Target, single-stranded DNA-binding protein from Neisseriaceae: MPYINKIEVMGNLAKDPELRYMPDGTPTTKITVAVAEKWTDKKTKELKEHVEWCPVLLYGRHAEVVCRYMKKGDCIQVYGKLRTRQYKDQSGNDRSVTEVIANEMQIIHTANRHTPSGNDIPQDGSLYNMM

Starting antibody Fv: VH: EVQLQESGPSLVKPSQTLSLTCSVTGDSITYSWWSWIRKFPGNKLEYMGYIDFEGLTSYHPSLKSRISITRDTSKNQYYLQLNSVTTEDTATYYCASEDRYVWGAGTTVTVSS VL: DIVLTQSPATLSVTPGDSVSLSCRASQSIIELLHWYQQKSHESPRLLIKYANELLSGIPSRFSGSGSGTDFTLSINSVETEDFGMYFCQQLFQTHLTFGGGTKLEIK

In silico complex, binder last:
Amino acid sequence: MPYINKIEVMGNLAKDPELRYMPDGTPTTKITVAVAEKWTDKKTKELKEHVEWCPVLLYGRHAEVVCRYMKKGDCIQVYGKLRTRQYKDQSGNDRSVTEVIANEMQIIHTANRHTPSGNDIPQDGSLYNMM
Amino acid sequence: EVQLQESGPSLVKPSQTLSLTCSVTGDSITYSWWSWIRKFPGNKLEYMGYIDFEGLTSYHPSLKSRISITRDTSKNQYYLQLNSVTTEDTATYYCASEDRYVWGAGTTVTVSS
Amino acid sequence: DIVLTQSPATLSVTPGDSVSLSCRASQSIIELLHWYQQKSHESPRLLIKYANELLSGIPSRFSGSGSGTDFTLSINSVETEDFGMYFCQQLFQTHLTFGGGTKLEIK
Repeated sequence: MPYINKIEVMGNLAKDPELRYMPDGTPTTKITVAVAEKWTDKKTKELKEHVEWCPVLLYGRHAEVVCRYMKKGDCIQVYGKLRTRQYKDQSGNDRSVTEVIANEMQIIHTANRHTPSGNDIPQDGSLYNMM
Repeated sequence: EVQLQESGPSLVKPSQTLSLTCSVTGDSITYSWWSWIRKFPGNKLEYMGYIDFEGLTSYHPSLKSRISITRDTSKNQYYLQLNSVTTEDTATYYCASEDRYVWGAGTTVTVSS
Repeated sequence: DIVLTQSPATLSVTPGDSVSLSCRASQSIIELLHWYQQKSHESPRLLIKYANELLSGIPSRFSGSGSGTDFTLSINSVETEDFGMYFCQQLFQTHLTFGGGTKLEIK
């Protein structure tokens, strides 16, 4: 029987990405993409928000690109498939995690960081980037 | 040392399917990413698509309706299939590994009646 | 699609000359640009990744610069082995594209 396992998420990086390597030397990084939904509560007139925290694994040039050019709060779109893996936590308990295994990505927005000049320090505009 | 070698027909008739094989030695195709790129007469390069270590594919949108990239991990080979070719598909076809910075030597395919 | 425009289309020089090859992107690609060399009857070879990072084993006479939309590949004191085609490639969009190339030829 044919099956479909495809997922697409777009949102903001929850933290700065860190570059790692697989045993064969392939670059890899794990990011968390915050996918927000916002609405106005009809009764209270308050802005409400729900955030889905999507773990994403990136490999190869996608891992390099994300780690070189993106930071917390920047916006990324990723495409891939879901993978659930099992592991033992620090206490020895069996755990599982479901992650997006990305094979395509697109930078949507990065904070206003211009060409490096040696004198410029990028402004951390995480509040600006969460919009 | 990773080496890639393209193989397949040098002549294909219009409307037929172009099928090429990339044979990989010195590394397993279950690691890294494996691409197909072509060079047209006149030196224009086109990135056609890739298959990653998980077997997921990504294709150039202009080719998406007629391209397929597959693999056989037991033979350490991956394949290009391009349906409904025209004379505009005449090109030199390369397989490549972006993570290893290695390209095959290329194979020239002419689409002609 | 991001269009990469390379200029000049052909550059004729004498060995020992210093040259610059231009690649201009139709929109900002930050620094996500690679430079390739393809000599006659050879497959392309990556020279510079991410605009300015020289690959191991590539002679130091090659260098890259630029960010945003304007990029330059420089060759200080061209050697006879450097003649051939040079291509830029953007990696910003998922649909990777190449420039049209610059032919570096002997005068």

All structures and binding outcomes here are predictions, with no experimental measurements behind them. Numbering runs sequentially along each chain. Antibody residues are marked heavy or light, and all others belong to the target.

The site spanned a helix, neighbouring strands and a loop. The light chain lay against the helix at Glu64, Val65, Arg68 and Tyr69 and reached strand residues Glu104 to Ile107. Heavy CDR-H2 covered Tyr59, Lys81, Arg83 and Asn103, while CDR-H3 formed salt bridges with Arg61 and the loop residue Asp24.

## Round 1: heavy 53

Heavy Phe53Pro, in CDR-H2, was predicted to be neutral. Phenylalanine had rested against Tyr59, whereas proline found no lasting contact, and the salt bridge from heavy Arg100 to Asp24 also disappeared. Neither interaction seemed essential here. The starting design remained the parent.

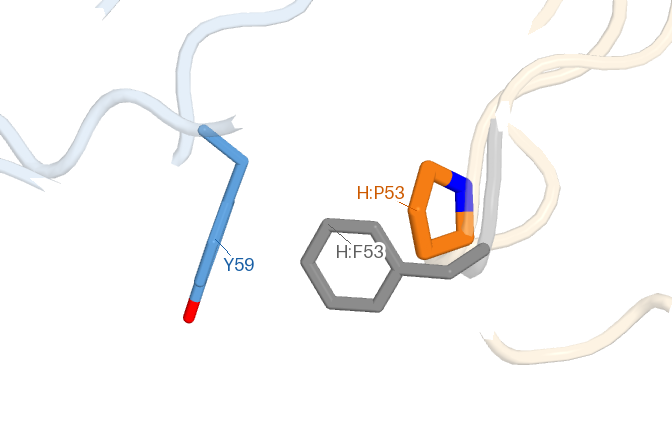
Heavy Phe53Pro beside target Tyr59, with the old side chain gray, the new one orange and the target blue. In every panel, a dashed line is a polar contact in that particular model; the text goes by what most predictions agree on, which may be fewer bonds.

## Round 2: heavy 33

With heavy Trp33Leu in CDR-H1, the antibody was predicted to bind more tightly. Tryptophan had packed against His62 and Asn103; leucine lay against Arg61 instead. Heavy Asp99 also gained contact with Gly60 and a hydrogen bond to the Arg61 backbone. The smaller side chain may have let CDR-H3 settle nearer the start of the helix. This variant became the parent.

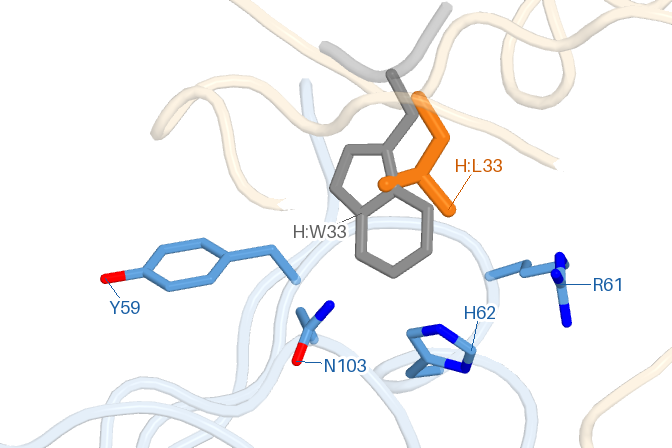
Heavy Trp33Leu with target Tyr59, Arg61, His62 and Asn103.

## Round 3: heavy 100

Heavy Arg100Lys, in CDR-H3, left predicted binding about the same. Lysine preserved the salt bridge to Asp24 and added a hydrogen bond to its backbone. One long, positive side chain apparently served as well as the other, and the parent was kept.

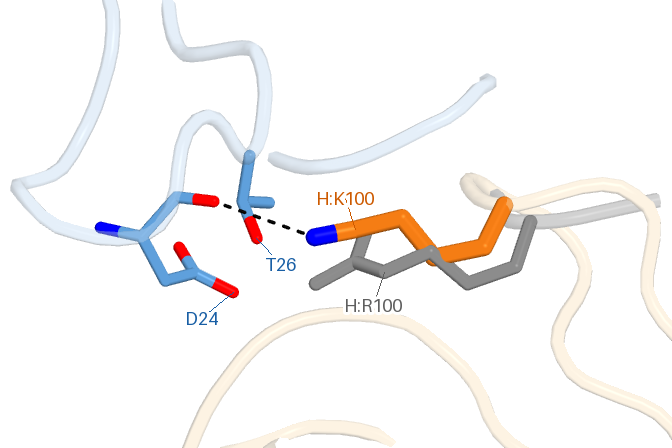
Heavy Arg100Lys near target Asp24 and Thr26.

## Round 4: heavy 32, light 32 and 95

Heavy Ser32Asn (CDR-H1), light Leu32Ala (CDR-L1) and light His95Thr (CDR-L3) together gave a better predicted binder. The longer asparagine hydrogen-bonded to Thr26, which serine had only grazed. Light Ala32 gave up leucine's contact with Val65 but stayed against Tyr69, and both its backbone and that of light Glu31 now hydrogen-bonded to this tyrosine. Trimming the side chain plausibly let the loop approach. Light position 95 had no persistent contact before or after. No substitution could be credited alone, and all three were carried forward.

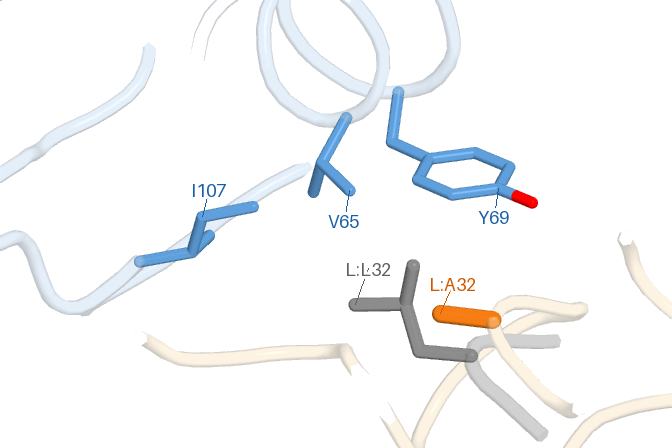
Light Leu32Ala with target Val65, Tyr69 and Ile107.

## Round 5: heavy 33 and 53, light 91

The combination of heavy Leu33Phe, heavy Phe53Trp and light Leu91Phe (CDR-L3) was predicted to bind far more weakly. Heavy Phe33 pressed on His62, which leucine had only brushed, while heavy Tyr50 lost its packing there and on Asn103. Heavy Trp53 kept Tyr59 but lost Met22, and light Phe91 stayed on Val65. A hydrogen bond from heavy Tyr47 to Arg61 also went. The added bulk may have displaced useful neighbours, though the individual effects were not separated. The parent was retained.

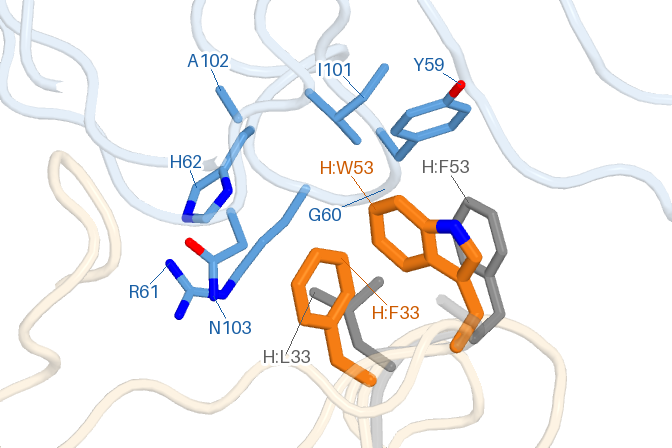
Heavy Leu33Phe and Phe53Trp with target Tyr59 to His62 and Ile101 to Asn103.

## Round 6: light 96

Light Leu96Val, in CDR-L3, was predicted to be harmless. Leucine had packed against Arg61, which the shorter valine scarcely reached. Light Leu91 picked up contact with that arginine, perhaps compensating. The substitution was not adopted.

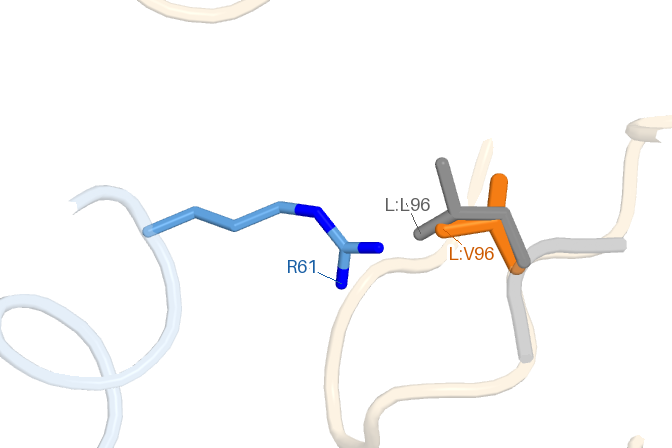
Light Leu96Val beside target Arg61.

## Round 7: light 94

Light Thr94Met, also in CDR-L3, was predicted to be strongly deleterious. Threonine had packed against His62 and Glu104, with its hydroxyl hydrogen-bonded to His62 and the Met105 backbone. Its own backbone had bonded to Arg61 and Met105, so it linked the target's helix and strand. Methionine, longer and lacking a hydroxyl, merely skimmed Glu104 to Gln106. Loss of that polar network probably explained the decline. The parent stood.

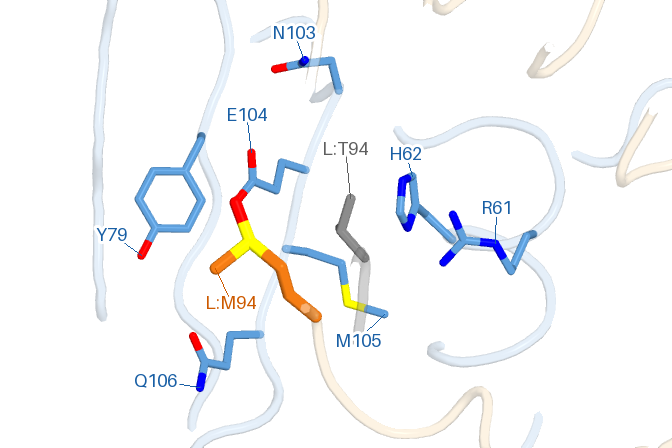
Light Thr94Met among target Arg61, His62 and Asn103 to Gln106.

## Round 8: heavy 53, light 31 and 94

Heavy Phe53Tyr, light Glu31Asp (CDR-L1) and light Thr94Val produced a poorer predicted binder. Heavy Tyr53 held Tyr59 but not Met22. Light Asp31 formed a salt bridge with Arg68 and a side-chain hydrogen bond to Tyr69, replacing glutamate's packing and backbone bond. Light Val94, shaped like threonine but without its hydroxyl, lost the hydrogen bonds at that position. This agreed with round 7, although the accompanying substitutions left the cause uncertain. None was kept.

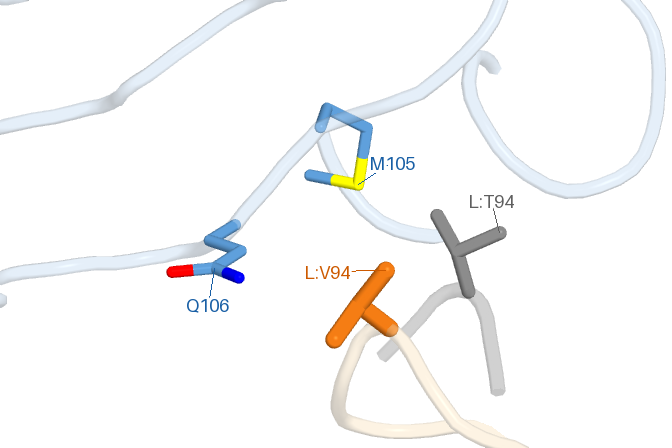
Light Thr94Val near target Met105 and Gln106, with the parent superimposed on the new pose.

## Round 9: heavy 53, light 32 and 96

Together, heavy Phe53Ala, light Ala32Val and light Leu96Ala were predicted to be harmful. Heavy Ala53 no longer reached Met22 or Tyr59, and light Ala96 hardly met Arg61. Light Val32 added packing against Val65, but the backbone hydrogen bonds from light positions 31 and 32 to Tyr69 vanished. Because reduced contact at heavy 53 and light 96 had been tolerated separately, crowding near Tyr69 was a plausible cause, as was accumulated loss of packing. The parent was unchanged.

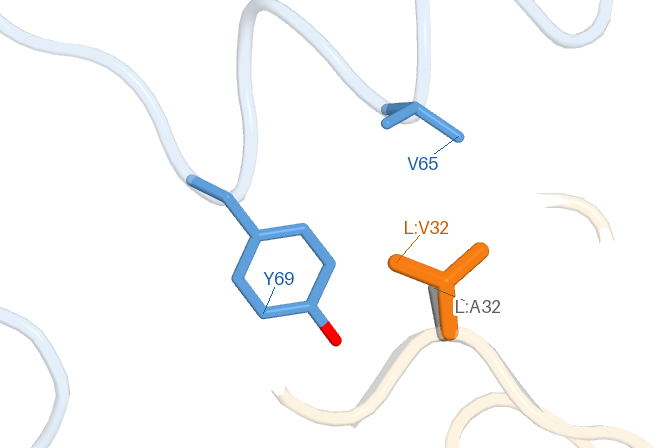
Light Ala32Val with target Val65 and Tyr69.

## Round 10: heavy 32

Heavy Asn32Gly was predicted to be neutral. Glycine lost the side-chain hydrogen bond to Thr26 and made only glancing contact. That bond therefore seemed to contribute little, which pointed toward the light-chain substitutions as the source of the gain in round 4. Asparagine stayed in the parent.

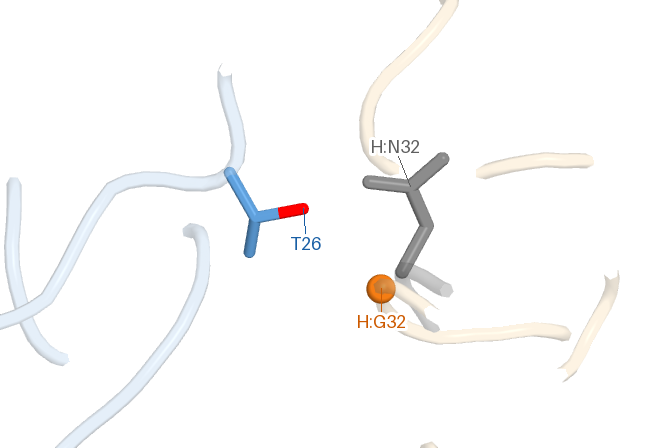
Heavy Asn32Gly beside target Thr26.

## Round 11: heavy 58, light 31 and 92

A variant carrying heavy Ser58Arg (CDR-H2), light Glu31Ala and light Phe92Met (CDR-L3) was predicted to bind much more weakly. Arginine replaced serine's hydrogen bond to Glu104 with a salt bridge, while light Ala31 and light Met92 preserved the contacts with Tyr69 and Ile107, respectively. These local contacts did not explain so large a drop. Elsewhere, heavy Tyr47 lost its bond to Arg61, heavy Tyr50 its packing on His62, and heavy Phe53 its contact with Met22, possibly because the long arginine shifted the heavy chain. The variant was set aside.

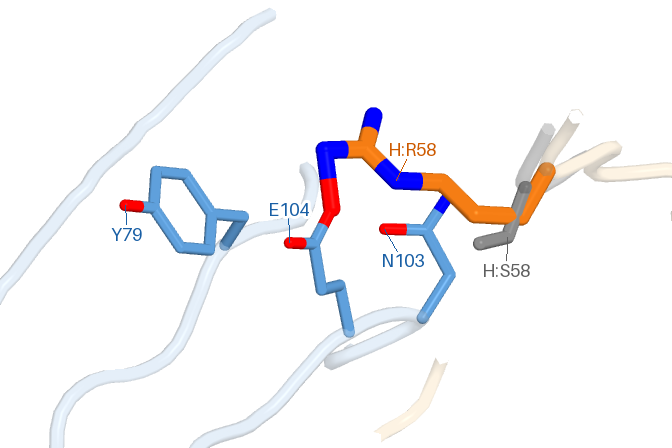
Heavy Ser58Arg with target Tyr79, Asn103 and Glu104.

## Round 12: heavy 52 and 53, light 31

Heavy Asp52Asn and heavy Phe53Pro in CDR-H2, joined by light Glu31Lys, were predicted to be beneficial. Aspartate had only grazed Asn103; asparagine, whose amide can donate a hydrogen bond, engaged the Ala102 backbone. Proline this time maintained packing against Met22 and Tyr59, and lysine kept glutamate's contacts with Tyr69. CDR-H1 gained contacts with Pro23 and Asp24, while light Ala32 lost its packing on Tyr69 and light Tyr50 its bond to Glu64. The bond to Ala102 may have helped, but heavy Asp52Asn was never tested alone. All three substitutions entered the parent.

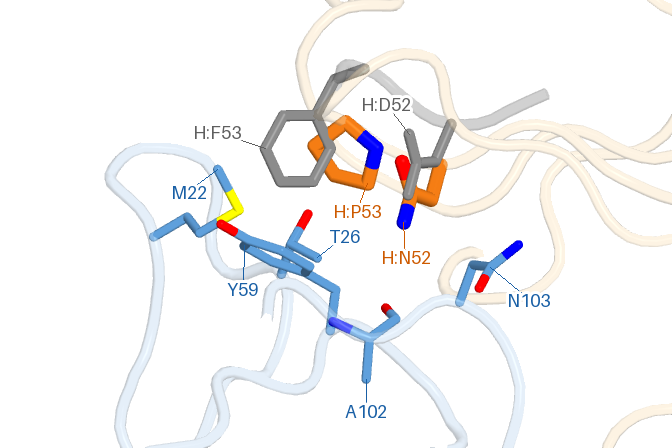
Heavy Asp52Asn and Phe53Pro with target Met22, Thr26, Tyr59, Ala102 and Asn103.

## Round 13: heavy 100

Predicted binding was essentially unchanged by heavy Arg100Asn. The shorter, uncharged residue lost arginine's salt bridge and hydrogen bond with Asp24, and heavy Asn32 also released that aspartate. These polar contacts evidently added little, perhaps because water competes for them. The parent kept arginine.

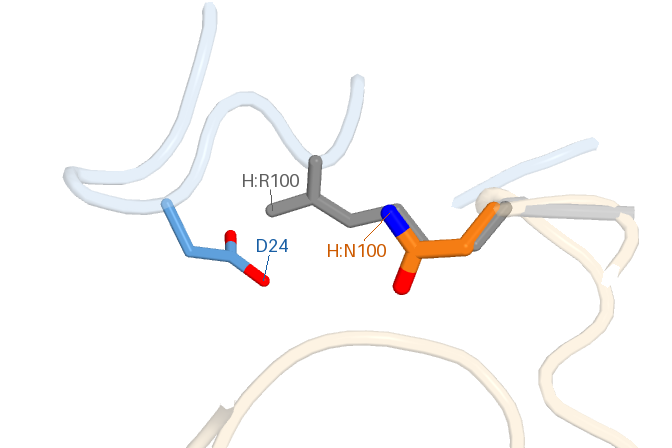
Heavy Arg100Asn near target Asp24.

## Round 14: heavy 27 and 100, light 30

Heavy Asp27Gln (CDR-H1), heavy Arg100Trp and light Ile30Thr (CDR-L1) made a far poorer predicted binder. In the parent, both heavy residues had contacted Asp24, and light Ile30 had rested on Tyr69. The variant could not be placed reliably on the target, so its contacts offered no explanation. A bulky tryptophan or a loss of hydrophobic packing at Tyr69 were only possibilities. The substitutions were dropped.

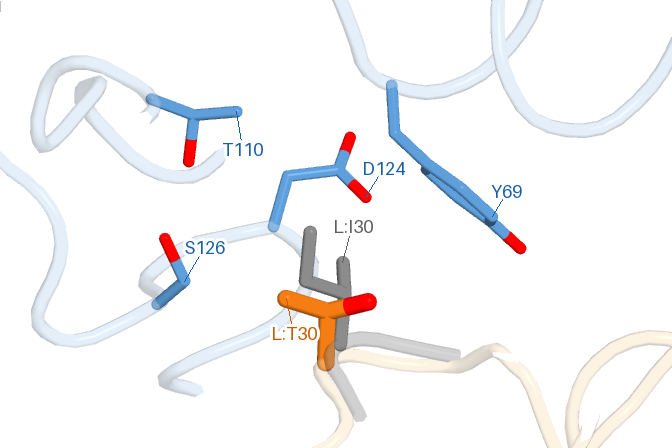
Light Ile30Thr with target Tyr69, Thr110, Asp124 and Ser126, with the variant superimposed on the parent's pose.

## The resulting design

The best design came from round 12: VH: EVQLQESGPSLVKPSQTLSLTCSVTGDSITYNLWSWIRKFPGNKLEYMGYINPEGLTSYHPSLKSRISITRDTSKNQYYLQLNSVTTEDTATYYCASEDRYVWGAGTTVTVSS VL: DIVLTQSPATLSVTPGDSVSLSCRASQSIIKALHWYQQKSHESPRLLIKYANELLSGIPSRFSGSGSGTDFTLSINSVETEDFGMYFCQQLFQTTLTFGGGTKLEIK

It carried heavy Ser32Asn, Trp33Leu, Asp52Asn and Phe53Pro, with light Glu31Lys, Leu32Ala and His95Thr. It was predicted to bind far more tightly than the starting antibody, through a confidently modelled interface.

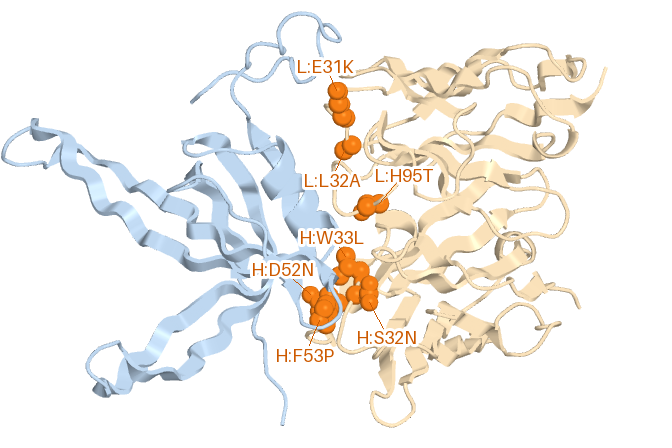
The final complex, with the target pale blue, the antibody pale orange and the substituted side chains as orange spheres.

## What the predictions favored

The clearest preference was for threonine at light 94, small and able to hydrogen-bond between target His62 and Met105. Leucine was favored over tryptophan at heavy 33, by the start of the target helix. With support only from combined substitutions, the predictions also favored alanine at light 32 near Tyr69 and asparagine at heavy 52 against the Ala102 backbone.

The modelled interface further included acidic residues that were never varied: heavy Glu98 at Arg61, heavy Glu54 at Arg83 and light Glu53 at Arg68. Hydrophobic packing came from light Ile30 on Tyr69, light Leu91 on Val65 and light Phe92 on Ile107. Heavy 32, 53 and 100 and light 96 each tolerated a smaller residue.

The predictions argued against removing the hydroxyl at light 94, and against combinations that put larger side chains at heavy 33, heavy 58, light 32 or light 91. Overall, they favored compact residues that left room for hydrogen bonds to the target's helix and neighbouring strand.